Biochemist: Our target is a PqqD family protein from Deinococcus, and the binder is a 78-residue helical minibinder. The surface it covers is mostly strand, with a greasy stretch down the middle and polar, partly acidic loops around it. Here are the two chains.

Target sequence: MIHIAHFYSCTRGGVVESAVMYRPKDDILVTDLQEELVLLNPETQDIFTLNSSGRLLWLALPASLDQLSKLLQTTYELDAPTAHQDAREVMDALVRAQLVDHDF

Starting binder: QNKKKHTSPAMVLFMLMQHIILESVNEFLKLKDGSEEKKETKKIILDELKELEIYAKKNGFEDQYEWFANFVKSKIKN

Computed backbone of the complex, before any changes:
């Protein structure tokens, strides 16, 4: 809510948007177990595991949604709309979990 | 402005101990099956889990410990 709703409300006057960047939060404890990634968030007291595709996206951060989509397209032979939706869904989940920030 | 939730110092240390154990699991997974180094690393991980369990019982984190210990054991059962 904070980035999307606030941004669009404030920029209705025709502001040219720059590329949106997703980036990992600073205090996340990350362990790479090769087939999966384990993320510990001390602020939320949560632990997450990412499968191989989520790991691929995490390790590409910081990145724009377009860059993440292209990575999925080339790695998994997905069409562009599918890859964009999949990348968006993963990034939205990571933002909701307070593991990733969304600059815009 | 940068107000965080109430994560106690005890929970912060618990999670740092979990992270240390996960780094040991990473090393275990890189080692050759059957090597003496892998057997020794497994022993270290199991000892670290025992220390984590003691800490968890002292501070009321038993449920978090149980989930985590089962996760770790599943990764090192070779």
């Amino acid at each position: 809510m904070i980035h999307i709703a606030h941004f669009y409300s404030c920029t209705r006057g025709g502001v040219v948007e720059s590329a949106v960047m997703y980036r990992p939060k600073d205090d996340i404890l990350v362990t790479d177990l090769q087939e999966e990634l384990v993320l510990l968030n001390p602020e939320t007291q949560d632990i997450f595991t990412l499968n191989s595709s989520g790991r691929l996206l995490w390790l590409a951060l910081p990145a724009s949604l377009d860059q993440l989509s292209k990575l999925l397209q080339t790695t998994y032979e997905l069409d562009a709309p599918t890859a964009h939706q999949d990348a968006r869904e993963v990034m939205d989940a990571l933002v909701r979990a307070q593991l990733v920030d969304h600059d815009f | 402005q940068n107000k965080k939730k109430h994560t106690s110092p005890a929970m912060v240390l618990f999670m740092l101990m979990q992270h240390i154990i996960l780094e040991s699991v990473n090393e275990f997974l890189k080692l050759k099956d059957g090597s003496e180094e892998k057997k020794e690393t497994k022993k270290i991980i199991l000892d670290e889990l025992k220390e984590l369990e003691i800490y968890a019982k002292k501070n009321g984190f038993e449920d978090q410990y149980e989930w985590f210990a089962n996760f770790v054991k599943s990764k090192i059962k070779n």

Structural biologist: One caution first. None of these binders has been made or tried in a lab; the structures and the binding effects alike are computed predictions.

In the starting model, helix 1 of the binder does most of the work. Its M11 and M15 lie near the target's Q45, with M15 also covering L40, N41 and P42. Further along, binder L22 packs on the target's T31, V38 and L40, while binder V25 and L29 both sit on the target's L33. Helix 3 adds W67 on the target's I47, and F71 on the target's L33, V38 and T49. Polar contacts frame this: binder T7 with the 42–45 stretch, H19 and E23 with the target's T31, N26 with the target's Q34, and K75 in a salt bridge with the target's E36.

Biochemist: The first step makes two mutations, T7S and L29K. In the start, T7 hydrogen-bonds to the backbone of the target's P42 and E43 and to Q45, and L29 packs on the target's L33. In the computational model, does the pair tighten or loosen the complex?

Structural biologist: It loosens the predicted complex, so the start remains the current lead. The model finds no dependable placement for either new side chain, so the contacts don't explain the drop. Nor can we say which mutation is responsible.

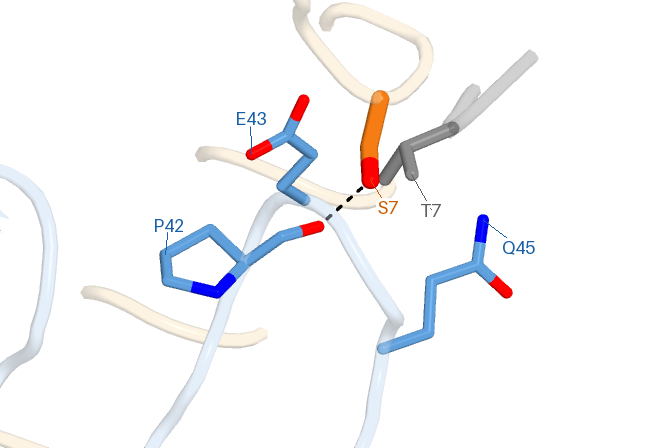
Close-up of T7S beside target residues P42, E43 and Q45, with the old side chain in gray, the new one in orange and the target's residues in blue. In every panel, a dashed line is a polar contact in that particular model; a bond that most other predictions lack is treated as absent in the text.

Biochemist: Next, L16D with F71M. L16, on helix 1, only grazes the target's L29, whereas F71, on helix 3, packs on the target's L33, V38 and T49. Describe the binding consequence.

Structural biologist: Decline, as predicted, and the lead stays put. Neither new residue gets a reliable position. A likely reason is lost greasy contact: D16 brings a charge towards a leucine, and M71 gives up an aromatic ring. The two came together, so their shares are unknown.

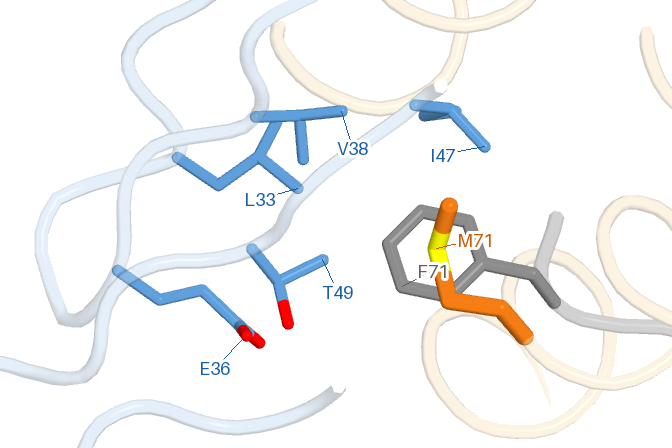
Close-up of F71M with target residues L33, E36, V38, I47 and T49.

Biochemist: The third step is M15H plus F68R. M15 covers the target's L40, N41, P42 and Q45 from the middle of helix 1; F68, on helix 3, lightly touches the target's I47. How should this variant be ranked against the current lead?

Structural biologist: Far below it, in the predictions, so the start is still the lead. Again there is no trustworthy pose for the new residues. Both mutations swap a greasy side chain for a more polar one, and F68R adds a positive charge near an isoleucine, which probably suits this patch poorly.

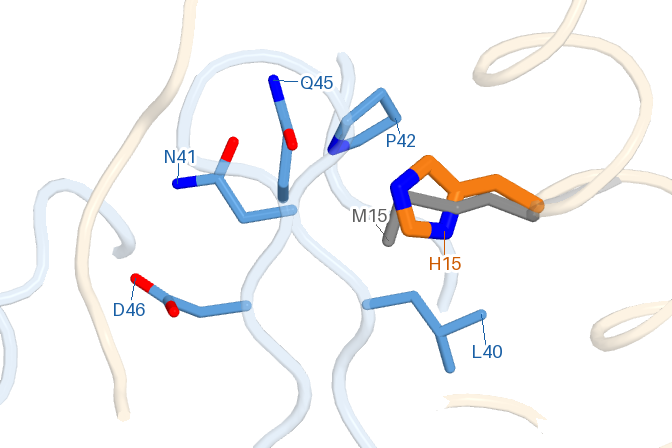
Close-up of M15H, laid onto the earlier design's pose, with target residues L40, N41, P42, Q45 and D46.

Biochemist: Now N59H on helix 2 and Q64K on helix 3. Neither old residue has a lasting contact with the target. What happens to binding if we go with both?

Structural biologist: It improves, according to the model, and this double mutant becomes the current lead. H59 still makes no steady contact, but K64 now hydrogen-bonds to the backbone of the target's Q45. That new bond may account for the gain, though no variant separates K64 from H59.

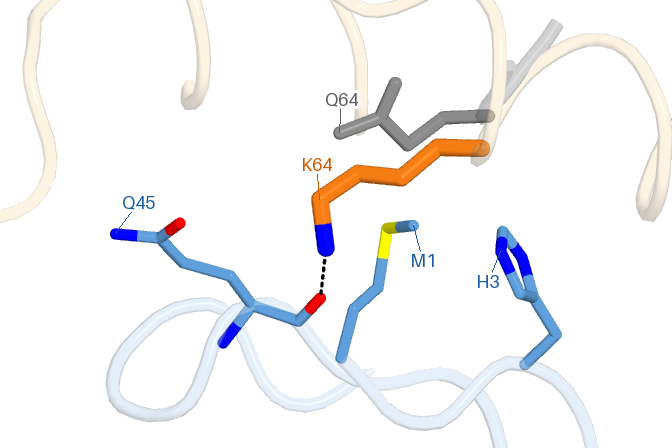
Close-up of Q64K with target residues M1, H3 and Q45.

Biochemist: The fifth step is a single mutation, F68L. In the new lead, F68 packs on the target's I47. True or false: F68L strengthens binding to the target.

Structural biologist: False; predicted binding gets weaker, and the lead is kept. L68 only brushes I47. Elsewhere, binder Q18 gains packing on the target's L40 and W67 on T49, while V25 loses its packing on L33. Leucine is smaller and has no ring, so the likely cause is the thinner cover over I47, which the gains don't seem to repay.

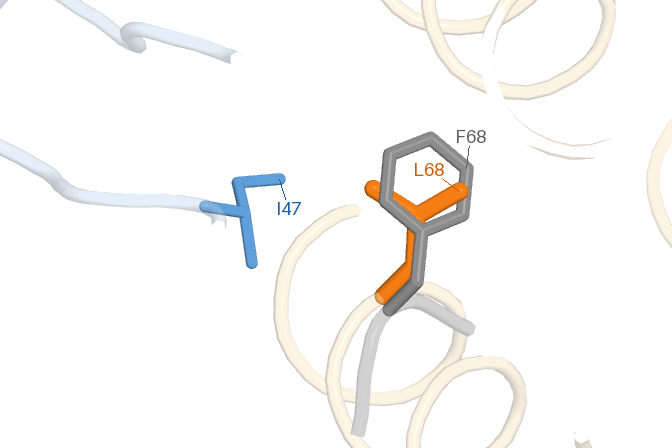
Close-up of F68L with target residue I47.

Biochemist: Then V12I, also alone. V12 is on helix 1 and has no steady contact with the target. Weaker or stronger: the binder with V12I?

Structural biologist: Stronger, by prediction, so V12I is carried forward into the lead. I12 has no steady target contact either, so the interface doesn't explain the gain. The extra bulk might help packing within the binder, but that is a guess.

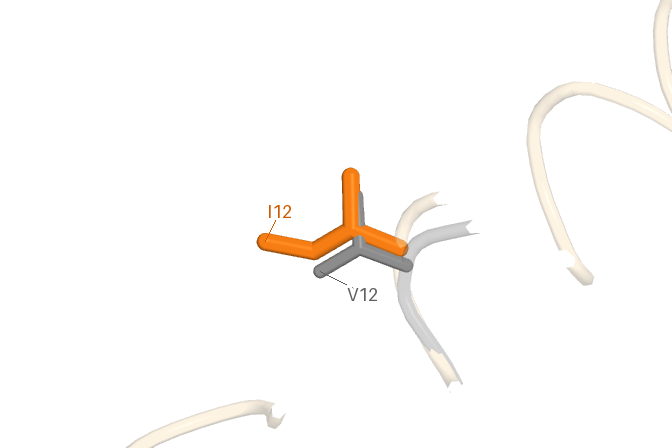
Close-up of V12I, where no target residue is close enough to be drawn.

Biochemist: The seventh step returns to T7S, this time with K43Q. In the current lead, T7 hydrogen-bonds to the backbone of the target's P42 and packs on Q45. K43, on helix 2, has no lasting target contact. Does the pair tighten or loosen the modelled complex?

Structural biologist: It loosens it, and the lead is unchanged. S7 keeps the hydrogen bond to P42's backbone but loses the packing on Q45, while Q43 touches nothing steadily, just like the lysine before it. Serine lacks threonine's methyl group, which may explain the lost packing. Whether that loss causes the weaker result can't be settled from a pair.

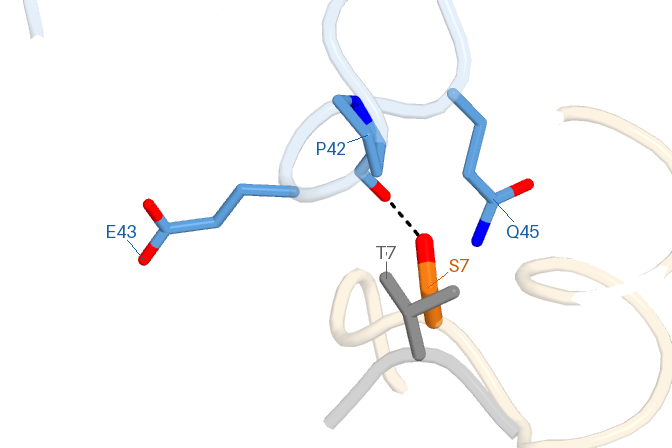
Close-up of T7S with target residues P42, E43 and Q45.

Biochemist: Three neighbours on helix 1 change next: Q18E, H19Q and L22F. Q18 lightly touches the target's L40 and I47. H19 packs on the target's L29 and hydrogen-bonds to T31. L22 packs on T31, V38 and L40. A verdict on the binding consequence?

Structural biologist: Decline, and a large one in the model, so the lead stands. None of the three new side chains is placed dependably. One plausible problem is E18, which puts a negative charge beside two greasy target residues. Still, the three mutations can't be told apart here.

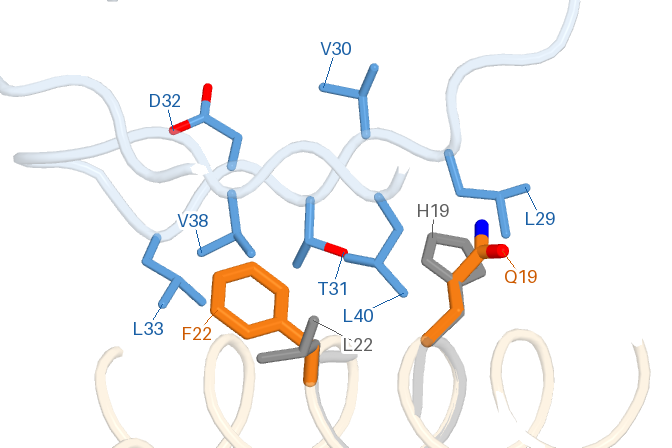
Close-up of L22F and H19Q, laid onto the earlier design's pose, with target residues L29, V30, T31, D32, L33, V38 and L40.

Biochemist: Step nine pairs M15F with L29K. M15 still packs on the target's L40, N41, P42 and Q45, and L29 on the target's L33. Where does this variant rank against the lead?

Structural biologist: Far below it, as computed, and it is dropped. The model can't settle where F15 or K29 goes, so there are no contacts to reason from. It would be unfair to hold the result against either residue by itself.

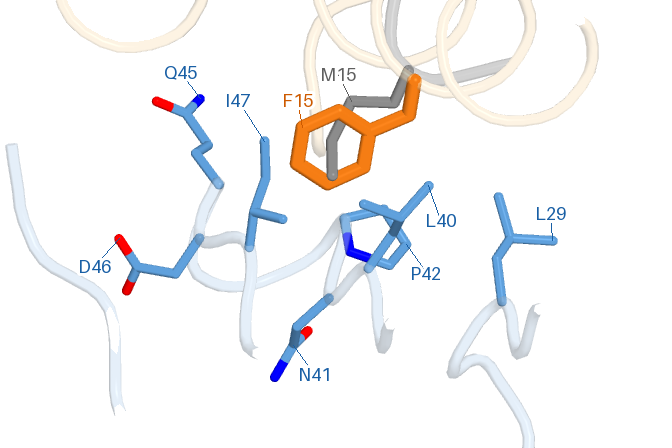
Close-up of M15F with target residues L29, L40, N41, P42, Q45, D46 and I47.

Biochemist: After that come Q18A and V25S. Q18 has its light touch on the target's L40 and I47, and V25 packs on the target's L33. What happens to binding if we go with these?

Structural biologist: It is predicted to get much weaker, so the lead holds. Neither replacement has a dependable pose. Both side chains shrink, and S25 is also more polar than valine, so lost greasy cover is a reasonable suspect. How the loss divides between them is unknown.

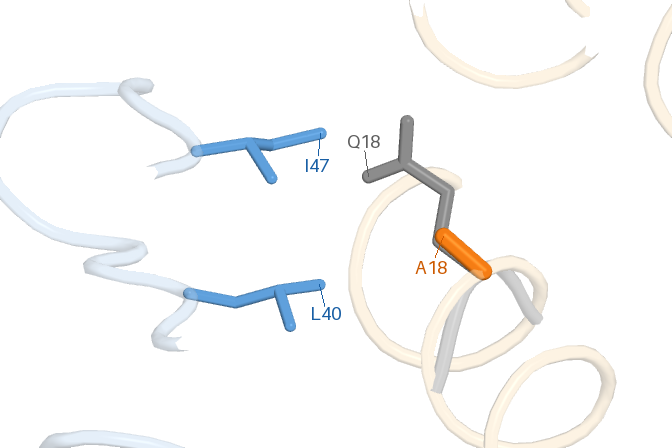
Close-up of Q18A with target residues L40 and I47.

Biochemist: L29K comes back in step eleven, now with its neighbour K30A. L29 packs on the target's L33, and K30 just reaches the target's Q34. True or false: the pair strengthens binding.

Structural biologist: False; the model has binding falling sharply, and the lead is kept. Yet K29 looks well placed: it still packs on L33 and forms a salt bridge with the target's E35. A30 loses only the faint touch on Q34. These contacts don't explain so large a drop.

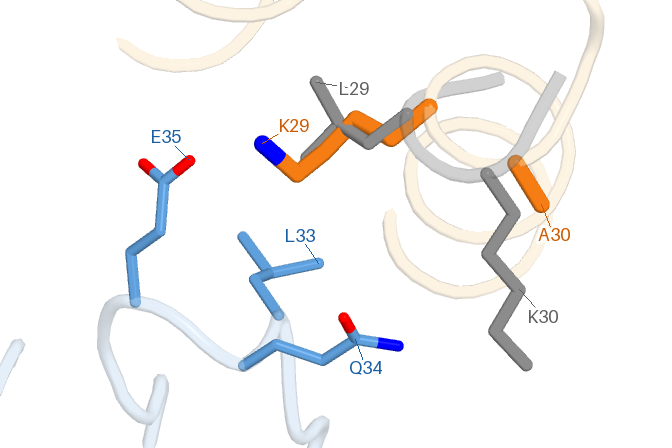
Close-up of L29K and K30A with target residues L33, Q34 and E35.

Biochemist: Next is a triple on helix 1: M15F, Q18L and N26A. M15 packs on the target's L40, N41, P42 and Q45. Q18 lightly touches L40 and I47, and N26 lightly touches T31, D32, L33 and Q34. Weaker or stronger?

Structural biologist: Much stronger, by prediction, and all three mutations enter the lead. F15 keeps the methionine's contacts and adds the target's D46 and I47. L18 now packs properly on L40 and I47. A26 gives up only the touch on Q34, and binder K64 also gains packing on Q45. More greasy surface over L40 and I47 is the likely theme, but the three arrived together, so none can claim the gain.

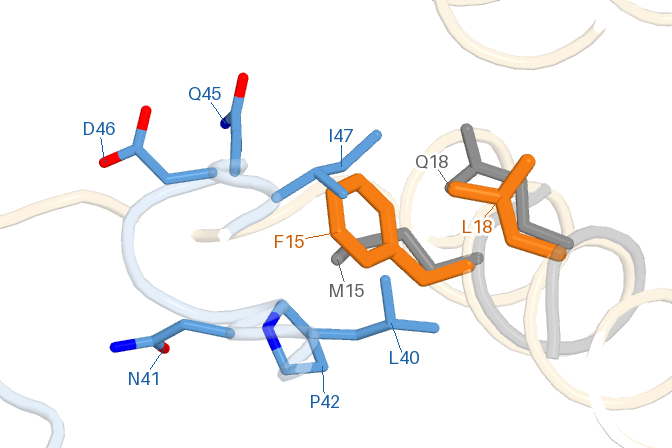
Close-up of M15F and Q18L with target residues L40, N41, P42, Q45, D46 and I47.

Biochemist: Step thirteen tests one of those positions alone, with L18V. L18 packs on the target's L40 and I47. Does V18 tighten or loosen the complex?

Structural biologist: It loosens the modelled complex badly, so L18 stays in the lead. V18 still packs on L40 but no longer on I47. Valine is smaller, and that probably costs it the second contact.

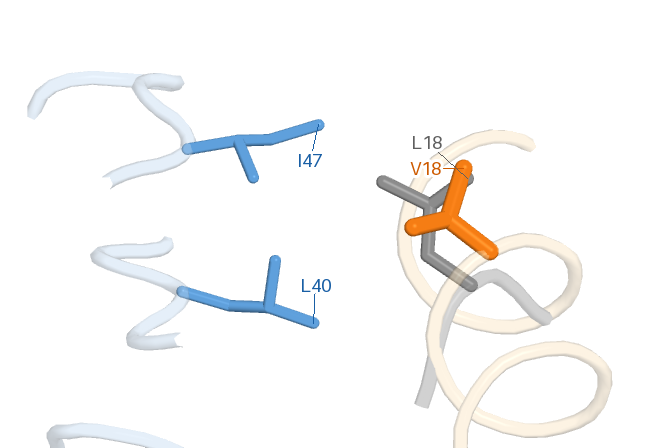
Close-up of L18V with target residues L40 and I47.

Biochemist: Now F15D, L22R and K75F together. F15 packs on the target's L40, N41, P42, Q45, D46 and I47; L22 packs on T31, V38 and L40; and K75, on helix 3, holds a salt bridge with the target's E36. The consequence?

Structural biologist: Decline, again a large one in the predictions, and the lead is untouched. No new side chain is confidently placed. Two charged residues replace greasy ones over a greasy patch, and K75F removes the positive partner of E36. Any of these could hurt; the triple can't say which does.

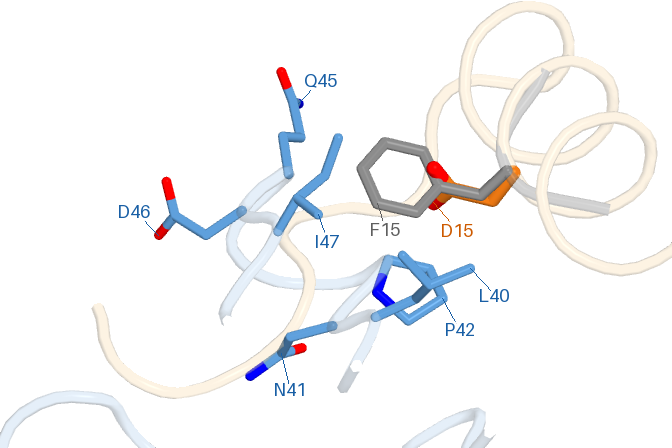
Close-up of F15D, laid onto the earlier design's pose, with target residues L40, N41, P42, Q45, D46 and I47.

Biochemist: L29K finally appears by itself. L29 packs on the target's L33. How does the variant rank against the lead?

Structural biologist: Level with it, in the model, so the lead keeps L29. K29 still packs on L33 and pairs with the target's E35. Lysine's long carbon chain can cover a leucine while its charge meets an acid, which may be why the swap costs nothing here. The earlier drops came with other mutations, in earlier leads.

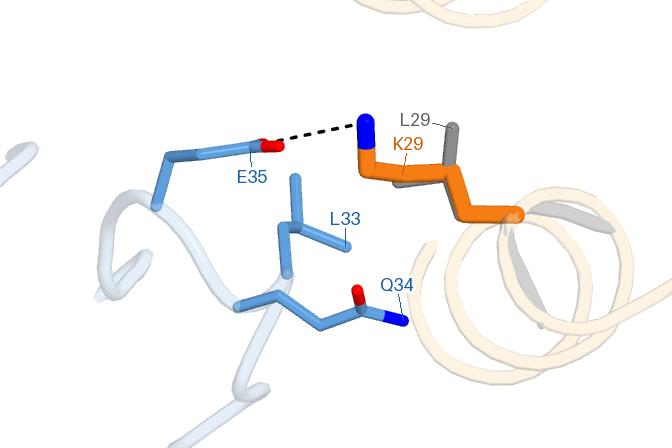
Close-up of L29K with target residues L33, Q34 and E35.

Biochemist: The sixteenth step is T7S with W67M. T7 hydrogen-bonds to the backbone of the target's P42, and W67, on helix 3, packs on the target's I47. What happens to binding?

Structural biologist: Nothing much; it is predicted to be roughly unchanged, and the lead stays as it is. S7 hydrogen-bonds to the backbone of P42 and E43 and to Q45, while the smaller M67 merely skims I47. A polar gain may be offsetting a greasy loss, but the pair doesn't prove it.

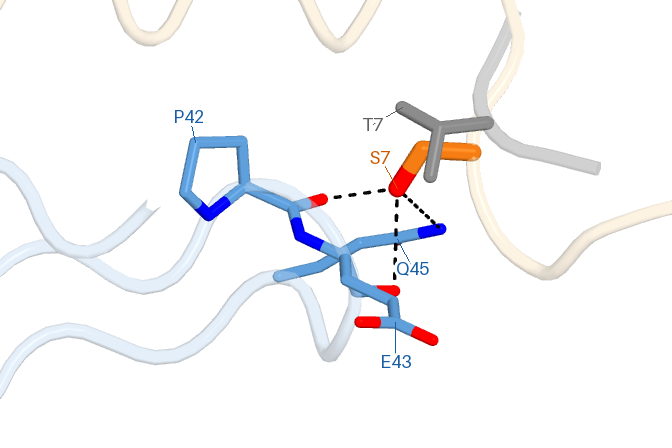
Close-up of T7S with target residues P42, E43 and Q45.

Biochemist: That was the last step. Which design finishes as the best?

Structural biologist: The lead from the M15F, Q18L and N26A step, which also carries N59H, Q64K and V12I. It is predicted to bind far better than the start.

Final binder: QNKKKHTSPAMILFFLMLHIILESVAEFLKLKDGSEEKKETKKIILDELKELEIYAKKHGFEDKYEWFANFVKSKIKN

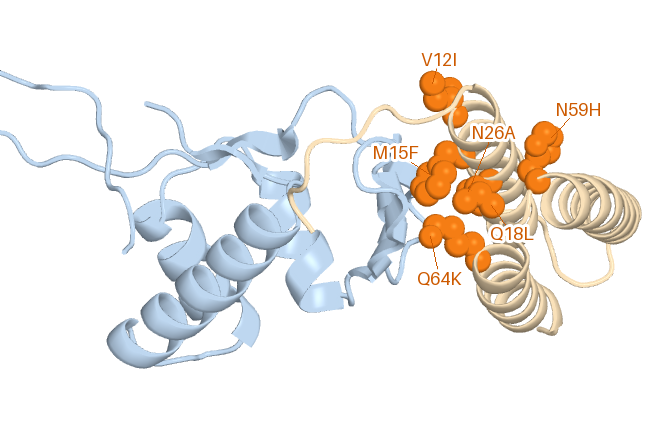
The whole final complex, with the target in pale blue, the binder in pale orange and the side chains that differ from the start as orange spheres.

Biochemist: So what does this target want from a binder?

Structural biologist: The predictions favor a broad, greasy face over the target's L40 and I47. Binder position 18 has the clearest evidence: leucine there beats valine in a direct test. Position 68 wants its phenylalanine, since leucine alone is weaker. Position 15 seems to suit a large greasy residue. Phenylalanine is in the best design, although it failed earlier beside L29K, and histidine and aspartate appear only in losing combinations.

Biochemist: And around that core?

Structural biologist: Keep L22 and F71 over the target's V38; every combination that changed either one lost, though neither was tested alone. On the rim, polar and charged groups fit better. K64 reaches the backbone of Q45, K75 faces the acidic E36, and H19 and E23 meet T31. Position 29 accepts leucine or lysine in the final design. Position 7 suits a small hydroxyl residue, with threonine the safer choice.

Biochemist: What should be avoided?

Structural biologist: The predictions advise against putting charge over the greasy center, or trimming the side chains that cover it. They also advise against judging a mutation by its partners: L29K looked costly in three pairs, then neutral alone in a later lead. And V12I is a reminder that a predicted gain can come without any new contact to the target.